User: The target is a DNA-binding protein from Cryobacterium: MSNAEHGTDNDAGGSSTSPGTNEAGSTGTGGTQTGGTEAIVPVPHAAGQSSEQRARKAEQESRLQLLRSKAAVARSEVDAMAAMRLDPETLEDLLINATPSEAARLRKSEHAISERVAEARARADAAEAEYEQAVLDEFDEAER

The starting binder is a nanobody: EVQLVESGGGLVQAGGSLRLSCVASGITLDGAFLAWYRQPPGNERDWVATILGSNTAYADSVKGRFTVSRDNAKNTLYLQMNSLEPEDTATYYCWDFERQIWGQGTLVTVSS

In silico complex, binder last:
């Protein structure tokens, strides 16, 4: 619970005066553009990041974006498959009017859909876990 | 190799009618457990109608307006849509419950 005083709103734009000048109380400069809710990562620079640092940051963002997108697609597949189930009233109406053979086929079909939903849920859980682990790995790397 | 191919979609005025077709290849539709679903723009697919043998069932929103039927000689499932409303605008899909396959869909747009 320490007070971490990082330039939360710091950013590139000519945010500060030259060091070594007098005590220009140059706090509160809006030059730290907001990228404002960007992760509160201390940025140790006023002049900007090296091109190598910018390339790494872009690569990290791209990787996390791909994993997040994969997880979102997987979760939407769960919803799409669950929507294929017949509601209970409709299922009952079909069963009442079905021959024994038709009823068996209907129950088998509904069971198969339930298995696909379970498999889709497992894939979504795995993709979400992969994304979460990647976020944790980036956090650990940034703290070094 | 099993395929379902929908057709018959298009633009129609409110109050109008359309008949959709779903032609199957690689399977016979006689006795098949089939359904129509629809996906309105920006929404999930919704069940519309089911046929199993001679039994049919319909979503409440389409009862009395839509009729599902099968022509075994043409190996085709039909959806007759009457009294169309703008809320019926969607991509319509044919579904085989037992083989768990979709067709590619056919777009129906109902203008007011």
């Amino acid at each position: 619970m320490s007070n971490a005083e990082h330039g939360t709103d710091n950013d590139a734009g000519g945010s500060s005066t030259s060091p070594g000048t007098n005590e220009a109380g140059s706090t509160g400069t809006g030059g730290t553009q907001t990228g404002g809710t960007e992760a509160i990562v201390p940025v140790p620079h006023a002049a900007g990041q090296s091109s190598e640092q910018r390339a790494r940051k872009a690569e990290q963002e791209s990787r996390l974006q791909l994993l997040r997108s994969k997880a979102a697609v997987a979760r939407s597949e769960v919803d799409a498959m669950a929507a294929m189930r017949l509601d209970p009233e409709t299922l009952e109406d079909l069963l009442i009017n079905a021959t024994p053979s038709e009823a068996a086929r209907l129950r088998k079909s509904e069971h198969a859909i339930s298995e696909r939903v379970a498999e889709a849920r497992a894939r979504a859980d795995a993709a979400e876990a992969e994304y979460e682990q990647a976020v944790l790995d980036e956090f650990d790397e940034a703290e070094r | 190799e099993v395929q379902l191919v929908e057709s018959g979609g298009g633009l129609v005025q409110a109050g109008g009618s359309l008949r959709l077709s779903c032609v199957a290849s690689g399977i016979t539709l006689d006795g098949a457990f089939l359904a129509w679903y629809r996906q309105p723009p920006g929404n999930e697919r919704d069940w519309v109608a089911t046929i199993l043998g001679s039994n049919t069932a319909y979503a409440d929103s389409v009862k009395g307006r839509f009729t599902v039927s099968r022509d075994n000689a043409k190996n085709t499932l039909y959806l007759q849509m009457n009294s169309l409303e703008p809320e019926d605008t969607a991509t319509y899909y044919c579904w085989d419950f037992e083989r768990q396959i979709w067709g590619q869909g056919t777009l129906v747009t109902v203008s007011s």

Where do they meet?

Expert: On a mostly helical patch, where the target's hydrophobic Met84, Leu86, Leu94, Leu106 and Ile113 lie among charged residues. Numbering is sequential along each chain, not an antibody scheme. All structures and binding effects here are computed, not measured.

User: Binder CDR2 residue Leu52 rests on target Glu102, which Gly53 grazes. Do p.Leu52Pro and p.Gly53Arg improve binding?

Expert: No, predicted binding is far worse. No reliable pose emerges. Proline may distort the loop, or arginine may crowd it.

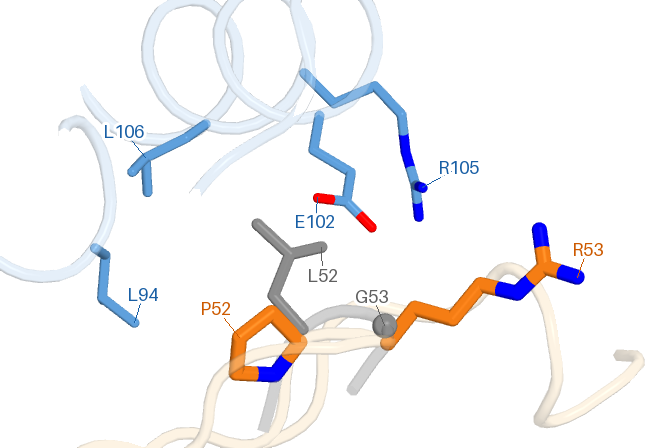
p.Leu52Pro and p.Gly53Arg on the earlier pose near target Glu102, with old side chains gray, new ones orange and target residues blue. In every panel, a dashed line is a polar contact in that particular model; the text counts only contacts that most of the models share.

User: In CDR3, Glu98 salt-bridges target Arg105 and Gln100 hydrogen-bonds target Arg116. Is binding better with p.Glu98Tyr and p.Gln100Asn?

Expert: No, it is predicted to be much worse, with no dependable placement. Tyrosine gives up the charge pairing, and asparagine may be too short.

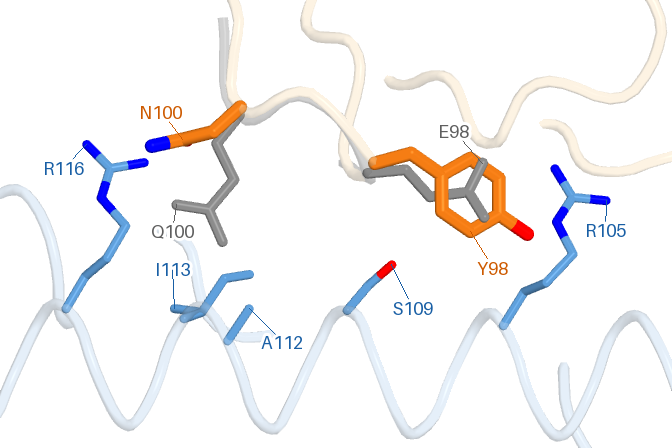
p.Glu98Tyr and p.Gln100Asn on the earlier pose, near target Arg105 and Arg116.

User: CDR1's Gly31 hydrogen-bonds target Arg105 through its backbone, and CDR3's Phe97 touches target Leu86 and Ile113. Is the p.Gly31Tyr, p.Phe97Lys variant weaker or stronger?

Expert: Far weaker, the prediction suggests. Its pose is uncertain, so contacts cannot explain the loss.

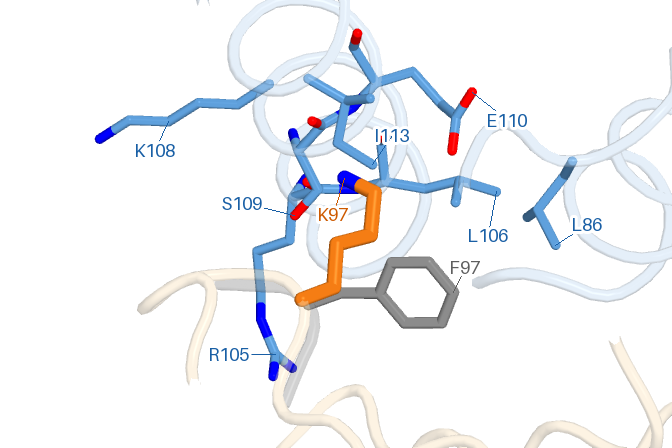
p.Phe97Lys on the earlier pose, near target Leu86 and Ile113.

User: CDR2's Thr50 touches target Leu94. How would p.Thr50Met with p.Phe97Asn change the interaction?

Expert: Hardly at all, as modelled, so the start remains the running best. In a shifted pose, Met50 adds target Leu86, while binder Asn97 trades hydrophobic packing for a hydrogen bond to target Ser109. Gain and loss may cancel.

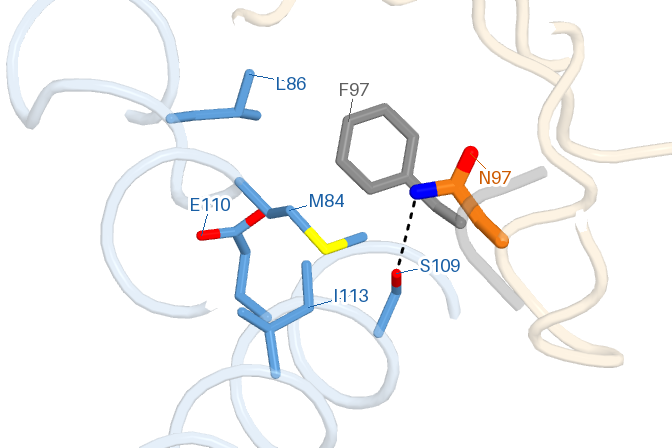
p.Phe97Asn near target Leu86, Ser109 and Ile113.

User: CDR1's Phe33 lies against target Leu106 and Ser109. What happens with p.Phe33Leu and p.Phe97Arg?

Expert: Predicted binding goes up, making this the running best. The pose shifts, and Leu33 keeps target Leu106. Arg97 touches target Leu86, Ser109 and Ile113, hydrogen-bonds the Met84 backbone and salt-bridges Glu110. Its long stem and charged tip plausibly suit this mixed surface, though either substitution could contribute.

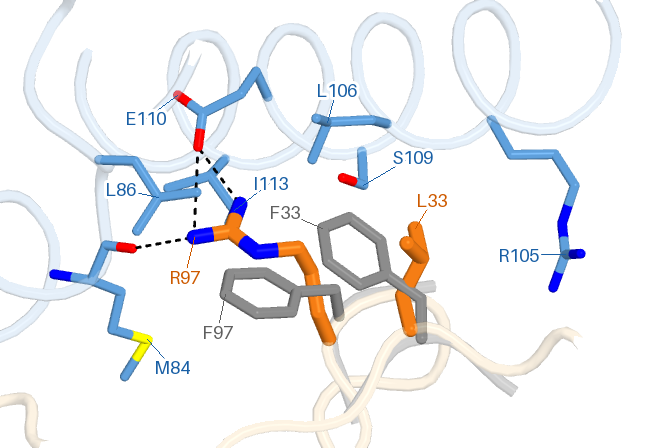
p.Phe97Arg and p.Phe33Leu near target Met84, Leu106 and Glu110.

User: Binder Leu33 now touches target Leu106, and CDR2's Ala57 touches target Leu94. Characterise the outcome of p.Leu33Phe with p.Ala57Arg.

Expert: Severely impaired binding is predicted. The nanobody relocates, with Phe33 on target Val135, Leu136 and Phe139, and Arg57 pairing with target Asp137 and Asp140. These contacts say little about why the original site is abandoned.

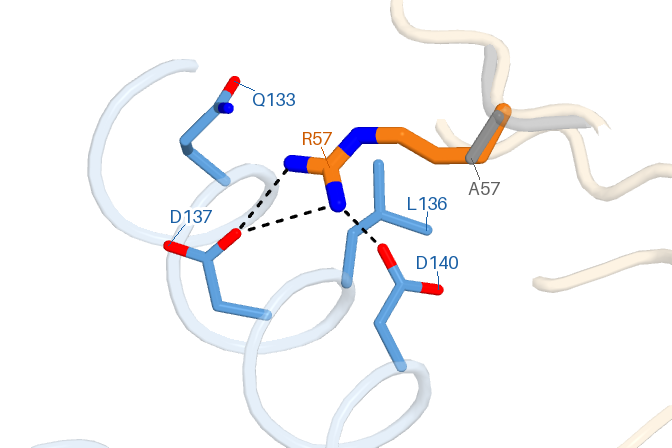
p.Ala57Arg near target Asp137 and Asp140, with the old binder overlaid on the new pose.

User: CDR1's Ala32 brushes target Arg105, the partner of binder Glu98. Do p.Ala32Leu and p.Glu98Phe improve binding?

Expert: No, computed binding is worse. Leu32's backbone hydrogen-bonds target Arg105 and Phe98 meets target Lys108, but the salt bridge disappears. The shift also pulls Arg97 off target Ser109 and Ile113. Those losses probably outweigh the gains.

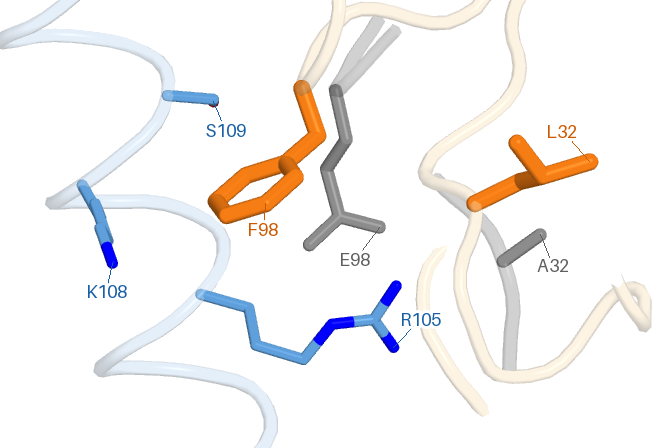
p.Glu98Phe and p.Ala32Leu near target Arg105 and Lys108.

User: Binder Leu52 now contacts target Glu102 and Leu106, and Ala57 still meets target Leu94. Is binding better with p.Leu52Arg and p.Ala57Gly?

Expert: No, far worse by prediction, with no convincing pose. Both substitutions may strip hydrophobic packing from CDR2.

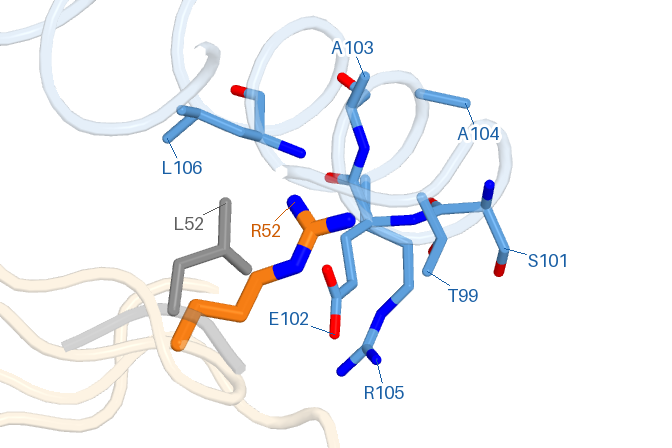
p.Leu52Arg on the earlier pose, near target Glu102 and Leu106.

User: With binder Leu33 on target Leu106 and Ala57 on target Leu94, is the p.Leu33Ile, p.Ala57Glu variant a weaker or stronger partner?

Expert: Stronger, as modelled, and it becomes the running best. Ile33 touches target Arg105 and Leu106, while Glu57 spans target Thr90, Asp93 and Leu94. As the pose shifts, Leu52 reaches target Leu94 and framework Tyr37 hydrogen-bonds target Ala83's backbone. Broader packing may outweigh repulsion between Glu57 and target Asp93.

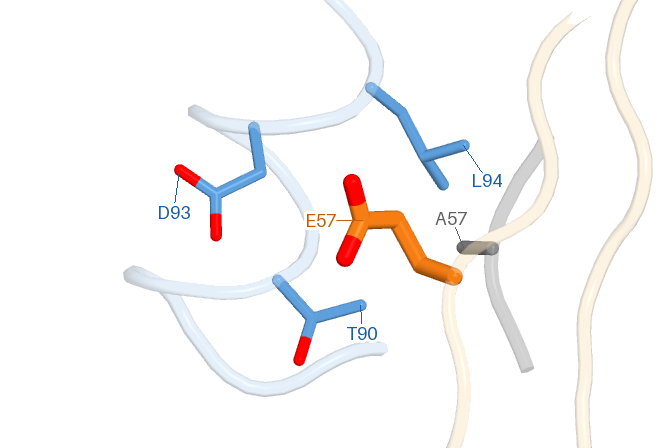
p.Ala57Glu near target Thr90, Asp93 and Leu94.

User: Binder Leu52 and Glu57 now share target Leu94. How would p.Leu52Pro with p.Glu57Trp change the interaction?

Expert: It is expected to weaken it greatly. No trustworthy pose results, as in the earlier Pro52 variant. Losing leucine's packing may matter, but neither variant isolates that.

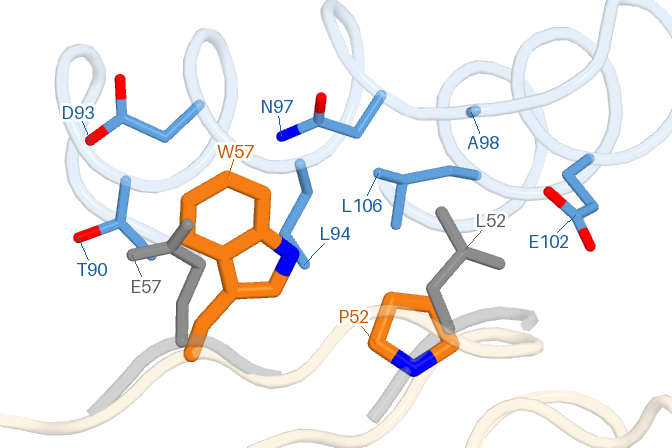
p.Glu57Trp and p.Leu52Pro on the earlier pose, near target Asp93, Leu94 and Glu102.

User: Binder Glu57 covers target Thr90, Asp93 and Leu94, and Arg97 pairs with target Glu110. What happens with p.Glu57Ala and p.Arg97Tyr?

Expert: Predicted binding goes down. Ala57 keeps only target Leu94, and Tyr97 only target Leu86 and Ile113. The reduced packing and loss of arginine's polar bonds are both plausible causes.

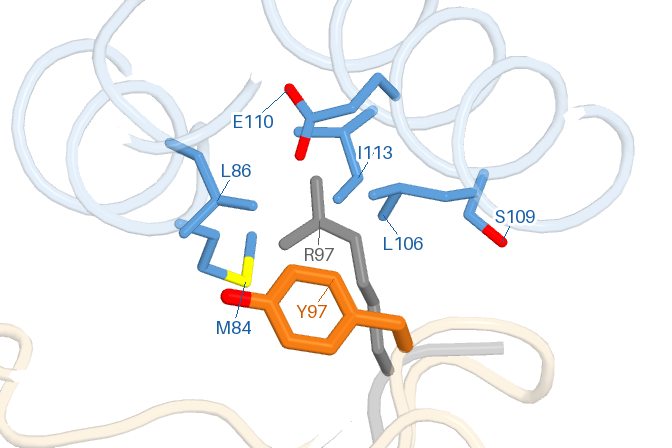
p.Arg97Tyr near target Leu86, Glu110 and Ile113.

User: Binder Thr50 sits on target Leu94, and Gly53 skims target Glu102. Characterise p.Thr50Met with p.Gly53Tyr.

Expert: Greatly impaired binding, as computed. The nanobody moves elsewhere, with Met50 on target Phe139 and Tyr53 on target Glu128, Tyr131 and Glu132. Met50 appears tolerated in an earlier pairing, so tyrosine's bulk is the likelier, though unproven, cause.

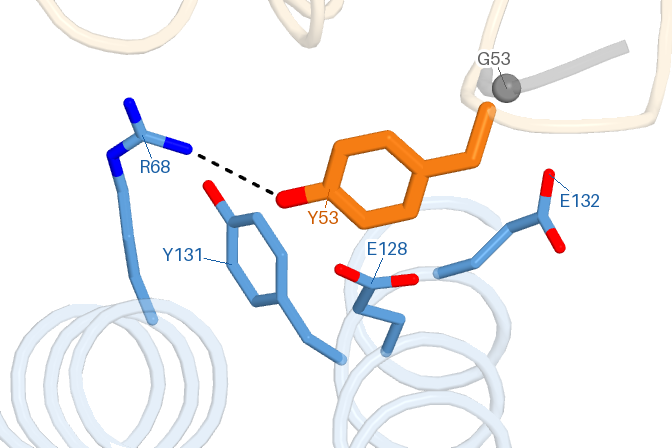
p.Gly53Tyr near target Tyr131 and Glu132, with the old binder overlaid on the new pose.

User: Binder Gly31 hydrogen-bonds target Arg105, and Arg97 bonds to target Met84, Ser109 and Glu110. Do p.Gly31Leu and p.Arg97Met improve binding?

Expert: No, predicted binding is far worse, and the placement is unresolved. Methionine cannot form the salt bridge, and both variants replacing Gly31 lack a clear pose, suggesting that CDR1 needs glycine's small size or flexibility.

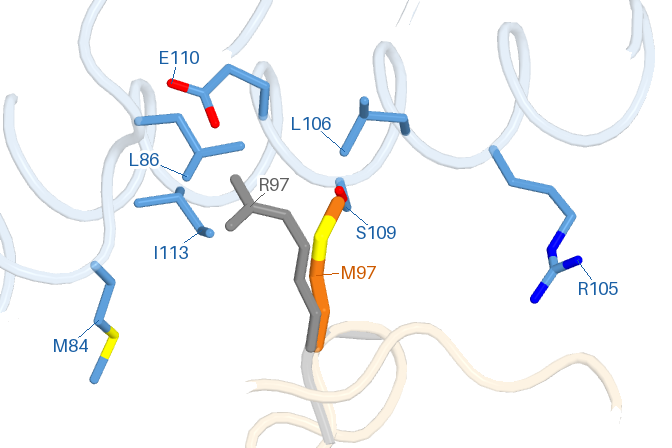
p.Arg97Met on the earlier pose, near target Ser109 and Glu110.

User: With binder Gly53 beside target Glu102 and Arg97 bridging to target Glu110, is binding better with p.Gly53Ala and p.Arg97Leu?

Expert: No, it is modelled as worse. In a shifted pose, binder Ala53 and Ser54 gain hydrogen bonds to target Glu102, but Leu97 touches only target Ser109. The new bonds apparently cannot replace arginine's network.

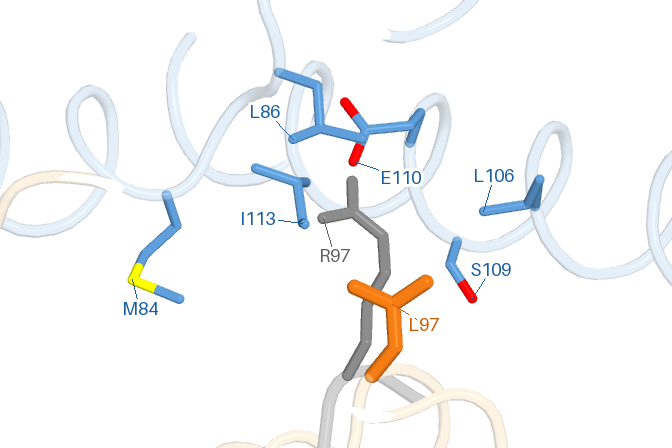
p.Arg97Leu near target Ser109 and Glu110.

User: Starting from those same Gly53 and Arg97 contacts, is the p.Gly53Glu, p.Arg97His variant weaker or stronger?

Expert: Weaker, by prediction. Glu53's backbone hydrogen-bonds target Glu102, but their negative charges sit close together. His97 retains only target Leu86, probably lacking arginine's reach and dependable charge.

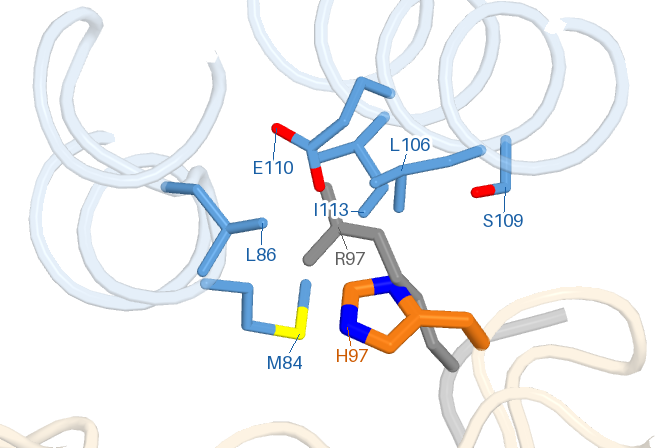
p.Arg97His near target Leu86 and Glu110.

User: Binder Ile33 lies against target Arg105 and Leu106, and CDR2's Asn55 against target Asn97. How would p.Ile33Asp with p.Asn55Asp change the interaction?

Expert: It would weaken it, according to the prediction. The pose shifts, Asp33 exchanges its packing for a hydrogen bond to target Ser109, and Asp55 sits near target Glu102. Lost hydrophobic contact and charge repulsion could both contribute.

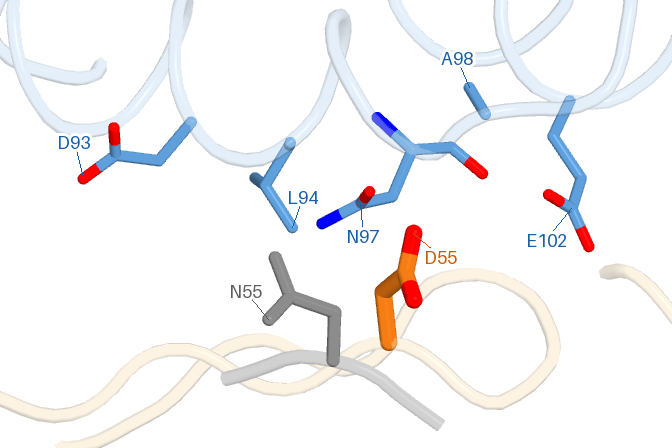
p.Asn55Asp near target Asn97 and Glu102.

User: Binder Ile33 and Glu98 both contact target Arg105. What happens with p.Ile33Phe and p.Glu98Asp?

Expert: Computed binding drops sharply. Phe33 keeps isoleucine's partners, and Asp98 keeps the salt bridge without the packing. Leu52 loses target Leu94, and Arg97 stops packing against target Ser109 and Ile113. A bulkier ring or shorter acid may disturb the fit, though contacts only partly explain so large a drop.

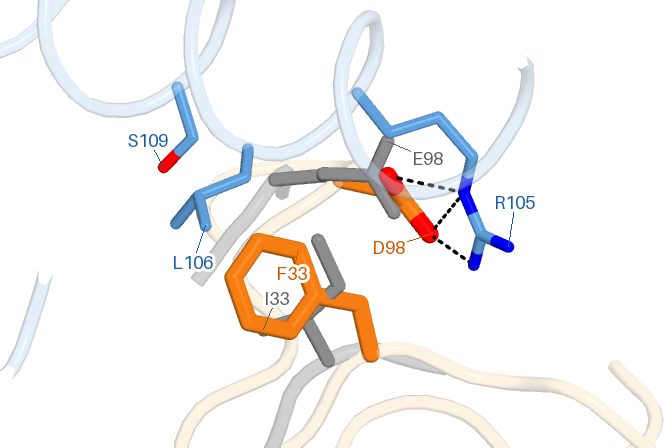
p.Ile33Phe and p.Glu98Asp near target Arg105 and Leu106.

User: Which design is best overall?

Expert: The one carrying p.Phe33Ile, p.Ala57Glu and p.Phe97Arg, predicted to bind far better than the start, with a confidently modelled interface: EVQLVESGGGLVQAGGSLRLSCVASGITLDGAILAWYRQPPGNERDWVATILGSNTEYADSVKGRFTVSRDNAKNTLYLQMNSLEPEDTATYYCWDRERQIWGQGTLVTVSS

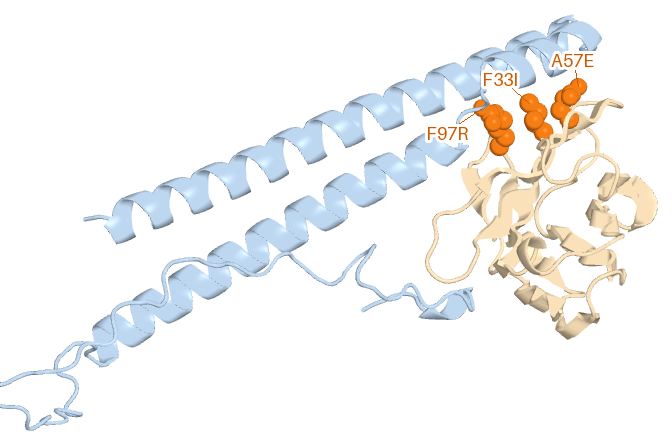
The final complex, target pale blue and binder pale orange, with side chains that differ from the start as orange spheres.

User: What does this target want from a binder?

Expert: The predictions favor arginine at binder position 97, lying across target Leu86 and Ile113 while pairing with Glu110, and glutamate at 98 for target Arg105. They favor aliphatic side chains at 33 and 52 around target Leu106, and glutamate's reach at 57 over target Thr90 and Leu94. Binder Tyr37, Trp47, Trp95 and Trp102, never varied, supply aromatic packing around target Met84 and Leu86.

They disfavor replacing binder Gly31, large side chains at 53, proline or arginine at 52, aspartates at 33 and 55, and giving up either salt bridge. Because the substitutions come in pairs, each single-position preference remains an inference.